# Reading the Trm112p-like protein's binding face through an antibody Fv

The target is the Trm112p-like protein from Rosistilla.

Target sequence: MIDPSLFEYIRCPVTQSILRVGADDLIQRINQRISDGTARNRIDRPVQRPLDAGLVNADNSLLYPVWAGIPTLIPDEAIPIDCALDAGRVMETDASV

Starting binder, an antibody Fv with a heavy chain (HC) and a light chain (LC), each numbered sequentially: VH: EVQLVESGGGLVQPGGSLRLSCAASEFIYPFIFMSWVRQAPGKGLEWVSVINSEGKTDYADSVKGRFTISRDSSKNTLYLQMNSLRAEDTAVYYCARFNILGYFDYWGQGTLVTVSS VL: DIQMTQPPSPLFASVGDRVTITCRASQSISKNLAWYQQKPGKAPKLLIYKASTLQSGVPSRFSGSGSETEFTLTISSLQPDDFATYYCQQTSKSPYTFGQGTKVEIK

Co-folded model of the target and the binder:
């Protein structure tokens, strides 16, 4: 995963907050939902393509899909994140990464 | 399909300067980064520098303070200004597209820089 | 800096052989590793990213595995087009260092 300082000027198009690379565990959980057919974007359309990674906004509300190293910074295609997930919370590494 | 074409290489004396250019066939936008990677004759690959669409840069220690990466977004052009050149800077210089996963998915064909007396 | 080590070159092989090329990182890089193929006089070509994900258009005889510090590129049945030099690259942090390369030559 690349140096976070390279994102310093790149912002969430919805919240204007900084973006960071999502934890591998979060990506795996979303990909399980894609495999199960239950993953939805912000406009309630199915997400059918497995993610290579994701960019997460500061409050962990939205994840932007990354396919083949290219982020999709489009509000409608973002995947809502529930950081109150019961089992297996969003398991971000502490900010001290 | 992204096409990258480097130019500006040549023979230069130690302590001299050169400016390399890389023309990209497609728009360089915020989440696609551009980089220079070099290869000394008969040697392996060495990352040199990266720039994002907003002007944030990073450099290998071996070139820091001597090389400057820049871009002109209106012309889809990437530059490498090389100053205080040394013999060990002799290499083919590749322009490459660098992405957020940290790999280079498109490469130019390279331009040779030779630093020799 | 993270140092990437590949075994000594060249590696001799015949068409049809299963070829395995290893790469070791000086510290853990998780799965942040890419593999490239380079032929003389040509630019490198990306084969694999995130240790095991095949780049679009790369033949399925190429595969990657490993994590942390130990990684492997495998060519399941070597073809004539596969005689080239292979580089690993860590994608974890700057400087984004490469291995010294492993040249696959005809036996």

Every structure and every verdict on binding below was computed from predicted models; nothing was measured at the bench.

## The target's first residues, M1 to D3, and the pocket around HC F33

Step 1. When introduced into this binder, LC K31S + LC Y96L was predicted to impair binding to the target by a wide margin. Y96, in light CDR3, had used its side chain to hydrogen-bond the backbone of the target's D3, while K31, in light CDR1, had no lasting contact with the target. The model found no dependable placement for either new residue. Leucine cannot make tyrosine's hydrogen bond, which may be part of the cost, but the pair was not separated. The starting design remained the incumbent.

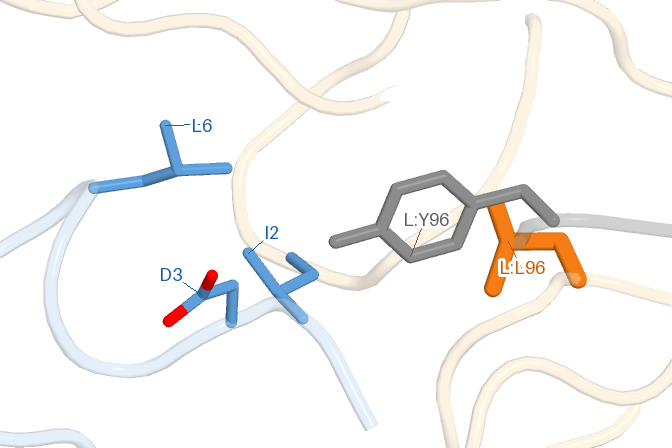
LC Y96L near the target's I2, D3 and L6, with the old side chain in gray, the new one in orange and the target's residues in blue. These views use one predicted model apiece and draw its polar contacts as dashes; only those that persist from model to model count as bonds in the text.

Step 2. Given HC F33Y + HC L101I, the model expected binding that was much diminished. F33, in heavy CDR1, had nestled among the target's I2, L6, F7 and I10, and L101, in heavy CDR3, had rested on G69. Neither replacement could be placed with confidence. Tyrosine brings a polar hydroxyl to a largely nonpolar setting, a plausible penalty, though L101I may have contributed. The incumbent was unchanged.

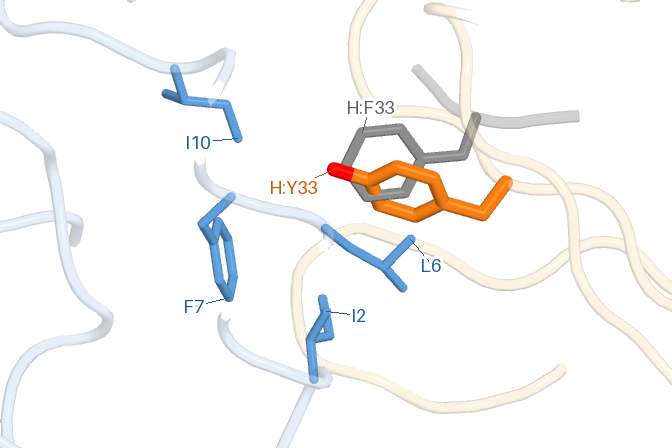
HC F33Y near the target's I2, L6, F7 and I10.

Step 3. With HC F98N + HC G102S, binding was predicted to come out stronger than for the incumbent. Both positions lie in heavy CDR3. F98 had leaned on the target's I2, whereas N98 made only slight contact there. G102 had hardly met I2; S102 sat against M1, and its side chain hydrogen-bonded the backbone of I2. Elsewhere, the backbone of HC P30 and the side chain of HC S53 formed hydrogen bonds to Y9, K56 gained one to the backbone of S5, and V50 lost its contact with L6. The added polar contacts plausibly outweighed the lost phenylalanine contact, but the two substitutions share the credit. Both were carried forward in the new incumbent.

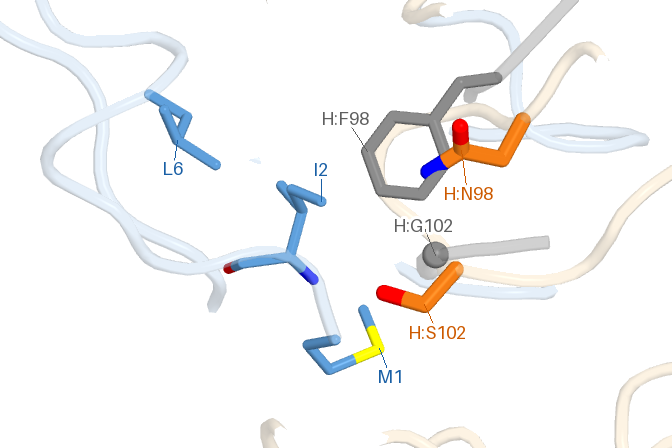
HC F98N and HC G102S near the target's M1, I2 and L6.

Step 4. The complex between the target and the HC P30G + LC Y96R variant was predicted to bind much less tightly than the incumbent. P30, in heavy CDR1, had offered a backbone hydrogen bond to the target's Y9. LC Y96 now hydrogen-bonded the backbone of M1 through its side chain. No trustworthy position emerged for G30 or R96. Arginine trades an uncharged aromatic ring for a long charged chain, which may suit this spot poorly; the share owed to P30G is unknown. The incumbent stood.

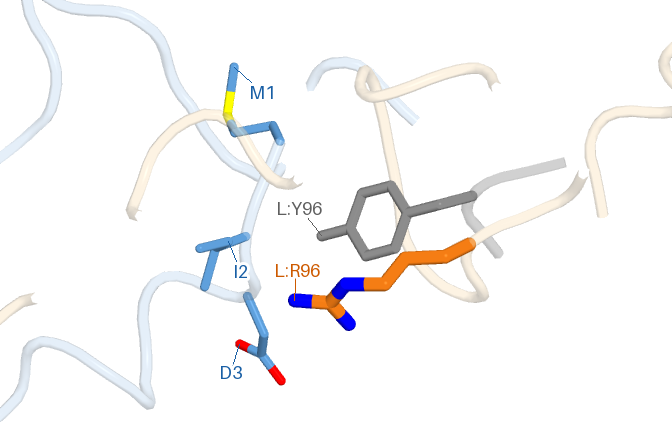
LC Y96R near the target's M1, I2 and D3.

## Heavy CDR1 against the target's I2, I70 and P71

Step 5. Once HC F31W + HC N98L was in the sequence, affinity was predicted to be about unchanged. In the incumbent, F31 in heavy CDR1 lay against the target's I10 and P71; W31 lay against I70. In heavy CDR3, L98 made a firmer contact with I2 than N98 had. P30 and I32 also shifted their nonpolar contacts, but P30 lost its hydrogen bond to Y9 and K56 lost a salt bridge with E8. The extra greasy contact may simply have offset the polar losses. Neither substitution was kept.

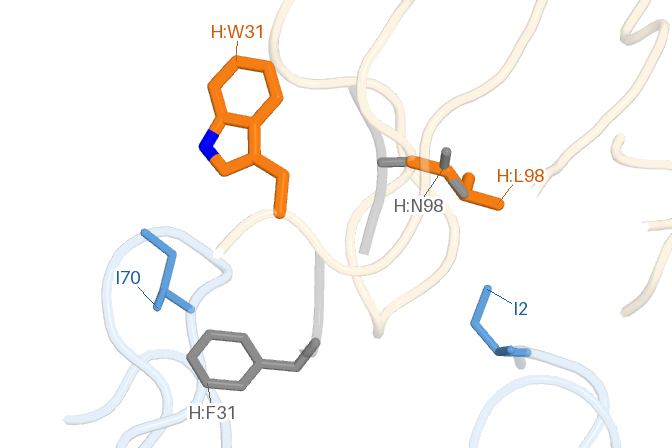
HC F31W and HC N98L near the target's I2 and I70, with the old binder laid onto the new pose.

Step 6. When introduced into this binder, HC F31W + LC T91V was predicted to impair binding to the target severely. F31 had touched the target's I10 and P71. T91, in light CDR3, had shared a backbone-to-backbone hydrogen bond with M1. The model could not place W31 or V91 reliably. Valine still has the backbone for that bond, so the contacts do not explain the drop, nor does this pair show which change caused it. The incumbent kept F31 and T91.

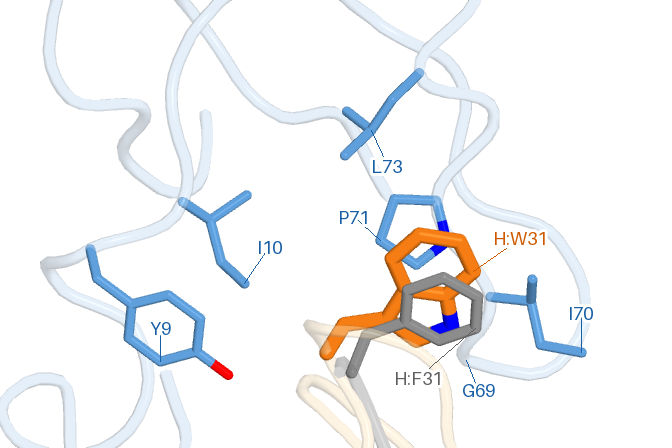
HC F31W near the target's Y9, I10, G69, I70, P71 and L73.

Step 7. Given HC F33W, the model expected binding that was greatly diminished. F33 had rested on the target's I2, and W33 had no dependable position in the model. Because this substitution was made alone, the loss belongs to it. Tryptophan is just as aromatic but larger, so the likeliest reading is that the space around I2 has little room for the extra bulk. F33 stayed in the incumbent.

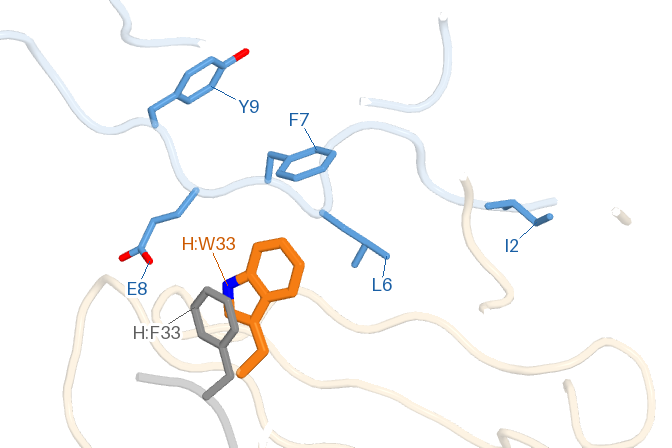
HC F33W near the target's I2, L6, F7, E8 and Y9.

Step 8. With HC F33L + LC S92T, binding was predicted to come out far weaker than for the incumbent. F33 had been in contact with the target's I2, while S92, in light CDR3, had joined its backbone to that of M1 by a hydrogen bond. Neither L33 nor T92 settled into a believable pose. Leucine is nonpolar but lacks the flat aromatic ring, which may matter here; S92T clouds the inference. The incumbent was retained.

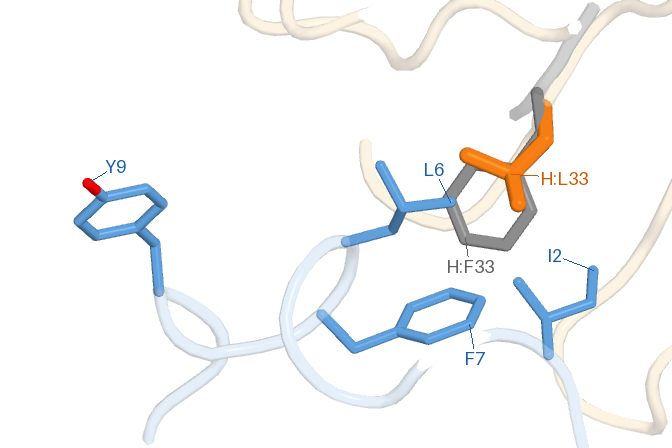
HC F33L near the target's I2, L6, F7 and Y9.

## Heavy CDR2 over Y9 and L6, and light CDR1 beside D24

Step 9. The complex between the target and the HC E54K + HC N98D variant was predicted to bind far less tightly than the incumbent. E54, in heavy CDR2, had lain against the target's Y9, and N98 had only grazed I2. The model gave no firm location for K54 or D98. One substitution reversed a charge and the other placed a new negative charge near a nonpolar residue; either could be costly, and the step cannot say which was. Both were dropped.

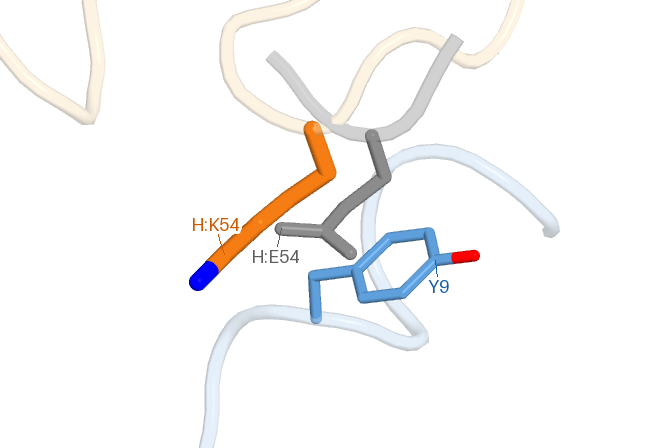
HC E54K near the target's Y9.

Step 10. Once HC F31W + LC K31S was in the sequence, affinity was predicted to be higher. W31 spread over the target's I70 and P71, where F31 had met I10 and P71. LC K31 had made no lasting contact; S31 formed a hydrogen bond from its backbone to D24. HC P30 also came to rest on Y9 and I10, while I32 lost its contact with I70 and K56 its salt bridge with E8. Tryptophan's larger nonpolar surface suits I70 and P71, though the gain belongs to the pair. Both substitutions entered the new incumbent.

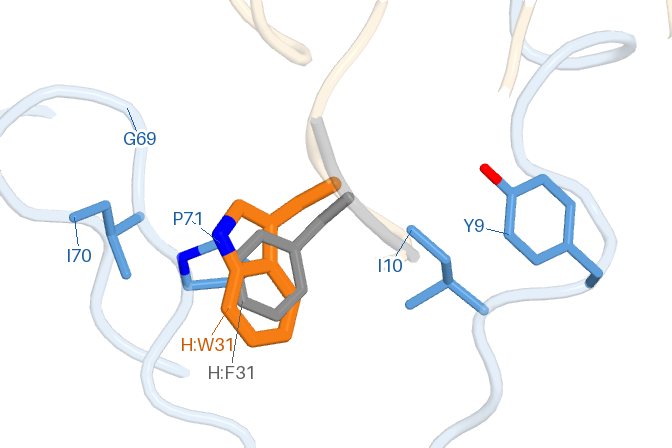
HC F31W near the target's Y9, I10, G69, I70 and P71.

Step 11. When introduced into this binder, HC K56M was predicted to impair binding to the target badly. K56, in heavy CDR2, had hydrogen-bonded the backbone of the target's S5 with its side chain while lying along S5 and L6. M56 kept only the contact with L6. Made alone, this substitution isolates the position: methionine is long and nonpolar but cannot replace lysine's hydrogen bond, the probable source of the loss. K56 remained.

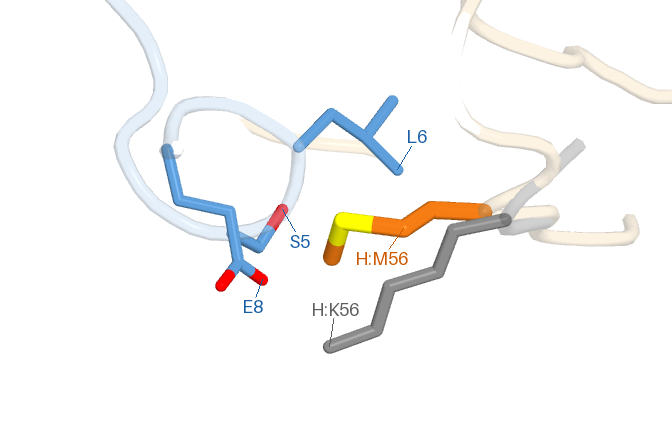
HC K56M near the target's S5, L6 and E8.

## Light-chain loops at M1, D24 and D52, with their heavy-chain neighbors

Step 12. Given LC T53D + LC S92N, the model expected binding that was much diminished. T53, in light CDR2, had lightly brushed the target's D52; D53 set a second negative charge beside it. In light CDR3, N92 preserved the backbone-to-backbone hydrogen bond with M1 that S92 had made. On the heavy chain, W31 picked up L73 and K56 lost L6. Repulsion between D53 and D52 is the plainest candidate, but S92N was not tested apart. The incumbent held.

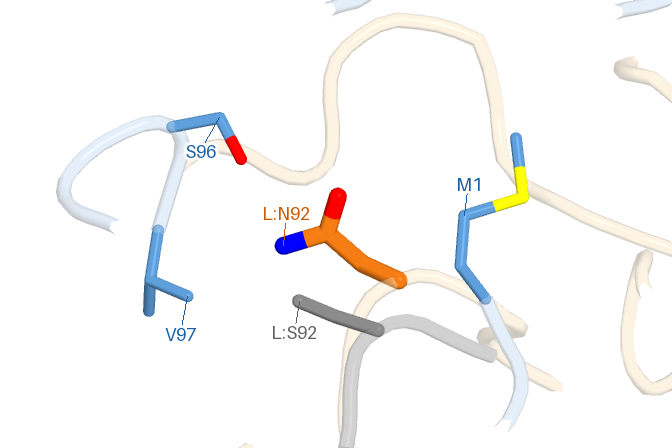
LC S92N near the target's M1, S96 and V97.

Step 13. With HC N52P + LC T91G, binding was predicted to come out much weaker than for the incumbent. N52, in heavy CDR2, had hydrogen-bonded the backbone of the target's L6 through its side chain, and LC T91 had paired backbone to backbone with M1. Both replacements were left without a reliable pose. Proline's side chain cannot form N52's hydrogen bond, a likely cost, although T91G may have added its own. Neither was kept.

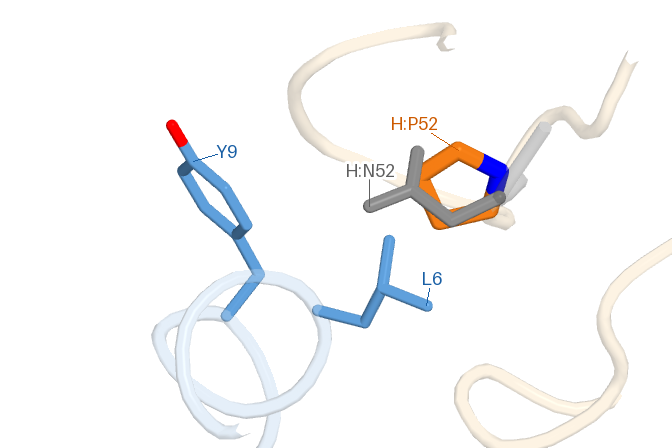
HC N52P near the target's L6 and Y9.

Step 14. The complex between the target and the HC W31L + HC K56F variant was predicted to bind far less tightly than the incumbent. W31 had covered the target's I70 and P71; K56 had hydrogen-bonded the backbone of S5 and lain along S5 and L6. The model was unsure where L31 and F56 would go. Phenylalanine, like methionine before it, lacks lysine's polar end, which fits the earlier loss at position 56, but W31L could also have hurt. W31 and K56 stayed.

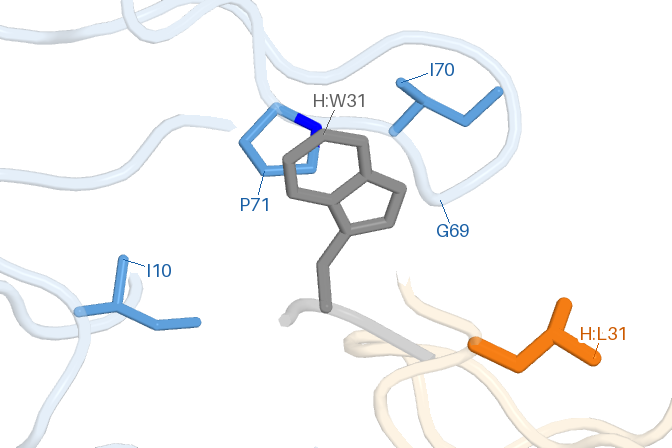
HC W31L near the target's I10, G69, I70 and P71, with the variant laid onto the earlier design's pose.

Step 15. Once LC S30A + LC S31Q was in the sequence, affinity was predicted to be far lower. Both residues are in light CDR1. S30 had hardly met the target's D24, and A30 moved into fuller contact with it. S31 had given D24 a backbone hydrogen bond, but Q31 kept no lasting contact. HC S102 also lost its hydrogen bond to the backbone of M1. The larger glutamine may have disturbed the fit at D24, though the pair was not split. The serines remained.

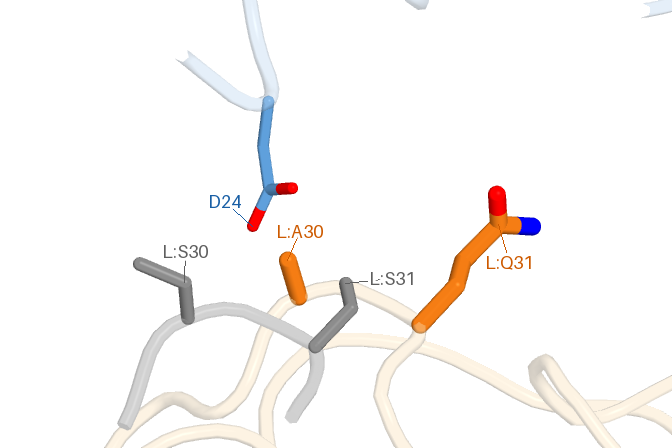
LC S30A and LC S31Q near the target's D24.

## Heavy CDR3 at G69 and heavy CDR2 at Y9

Step 16. When introduced into this binder, HC N99D was predicted to impair binding to the target severely. N99, in heavy CDR3, had sat against the target's G69; D99 had no dependable placement. The substitution was made alone, and the two side chains are nearly the same size, so the added negative charge is the likely culprit. The incumbent kept N99.

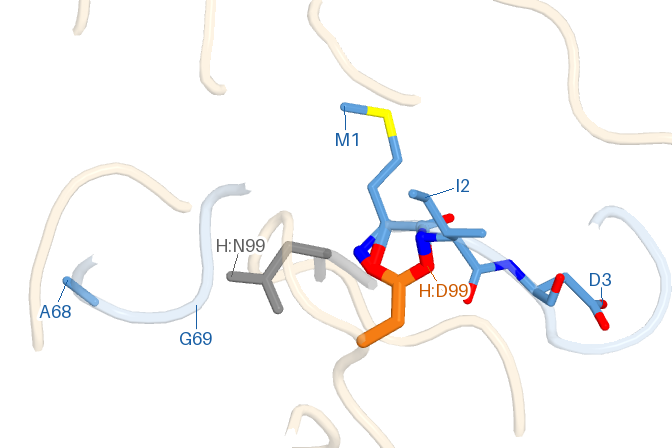
HC N99D near the target's M1, I2, D3, A68 and G69.

Step 17. Given HC S53Y, the model expected binding that was improved. S53, in heavy CDR2, had hydrogen-bonded the target's Y9, whereas Y53 laid its ring against Y9. HC D58 was also no longer close to the like-charged D3. This was a lone substitution, so the gain is its own; a broad aromatic side chain probably suits Y9 better than a small polar one. Y53 joined the incumbent.

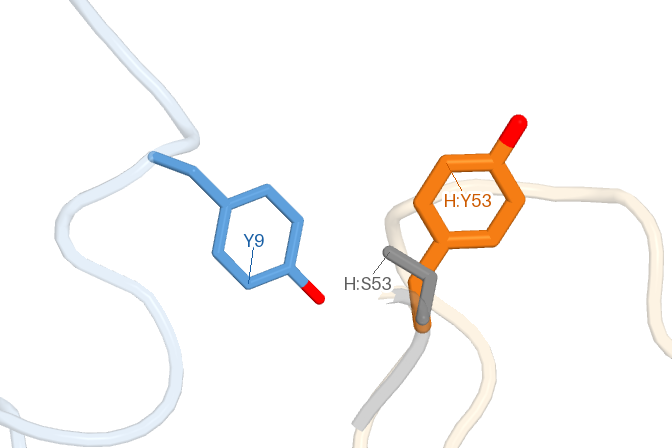
HC S53Y near the target's Y9.

Step 18. With HC Y53W + LC S92D, binding was predicted to come out far weaker than for the incumbent. W53 still rested on the target's Y9, and D92 still shared its backbone hydrogen bond with M1. The recorded loss was LC S31's hydrogen bond to D24. That seems too little to explain so large a drop, and the two substitutions cannot be told apart. Y53 and S92 stayed.

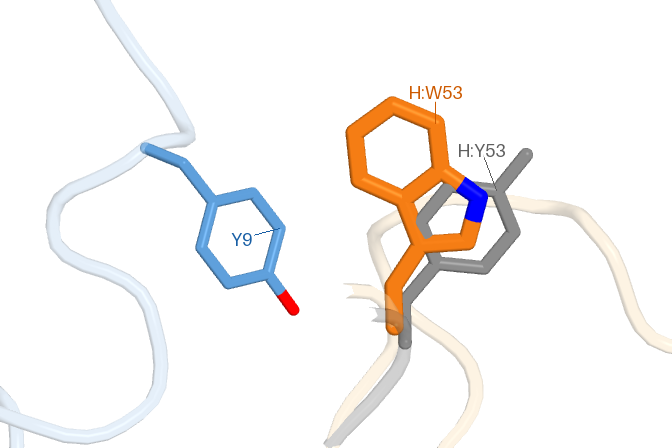
HC Y53W near the target's Y9.

## The final design

The overall best was therefore the incumbent from step 17, carrying HC F31W, HC S53Y, HC F98N, HC G102S and LC K31S. It was predicted to bind far better than the starting design, with moderate confidence in its interface.

Final design: VH: EVQLVESGGGLVQPGGSLRLSCAASEFIYPWIFMSWVRQAPGKGLEWVSVINYEGKTDYADSVKGRFTISRDSSKNTLYLQMNSLRAEDTAVYYCARNNILSYFDYWGQGTLVTVSS VL: DIQMTQPPSPLFASVGDRVTITCRASQSISSNLAWYQQKPGKAPKLLIYKASTLQSGVPSRFSGSGSETEFTLTISSLQPDDFATYYCQQTSKSPYTFGQGTKVEIK

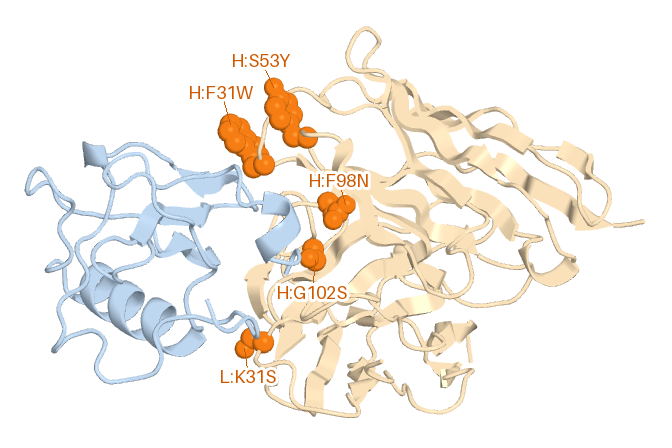
The whole final complex, with the target in pale blue, the binder in pale orange and the side chains that differ from the start as orange spheres.

## What this target wants from a binder

The predictions favor aromatic side chains at three heavy-chain positions. F33 should stay phenylalanine beside I2 and L6: tryptophan failed alone, and tyrosine and leucine failed in pairs. Position 31 favors tryptophan over I70 and P71, although its benefit depended on its partner. Position 53 favors tyrosine against Y9; tryptophan there remains unresolved.

Around these, the predictions favor polar groups that reach the target's backbone. HC K56 serves S5, and its loss to methionine alone was costly. HC N52 serves L6, and HC S102 serves M1 and I2, though S102 was tested only alongside F98N. LC Y96 also reaches M1, and both replacements failed, each in company. LC T91 and S92 are best left alone for now, since every pair that changed one of them fared far worse. At LC 31, a small serine beside D24 looks preferable to glutamine or lysine, again on paired evidence.

Above all, be wary of new acidic residues. HC N99D failed alone, and HC N98D, LC T53D and LC S92D each sat in a failing pair. With D24 and D52 on the target's side, the predictions favor neutral or basic partners there, such as LC K50, which pairs with D24.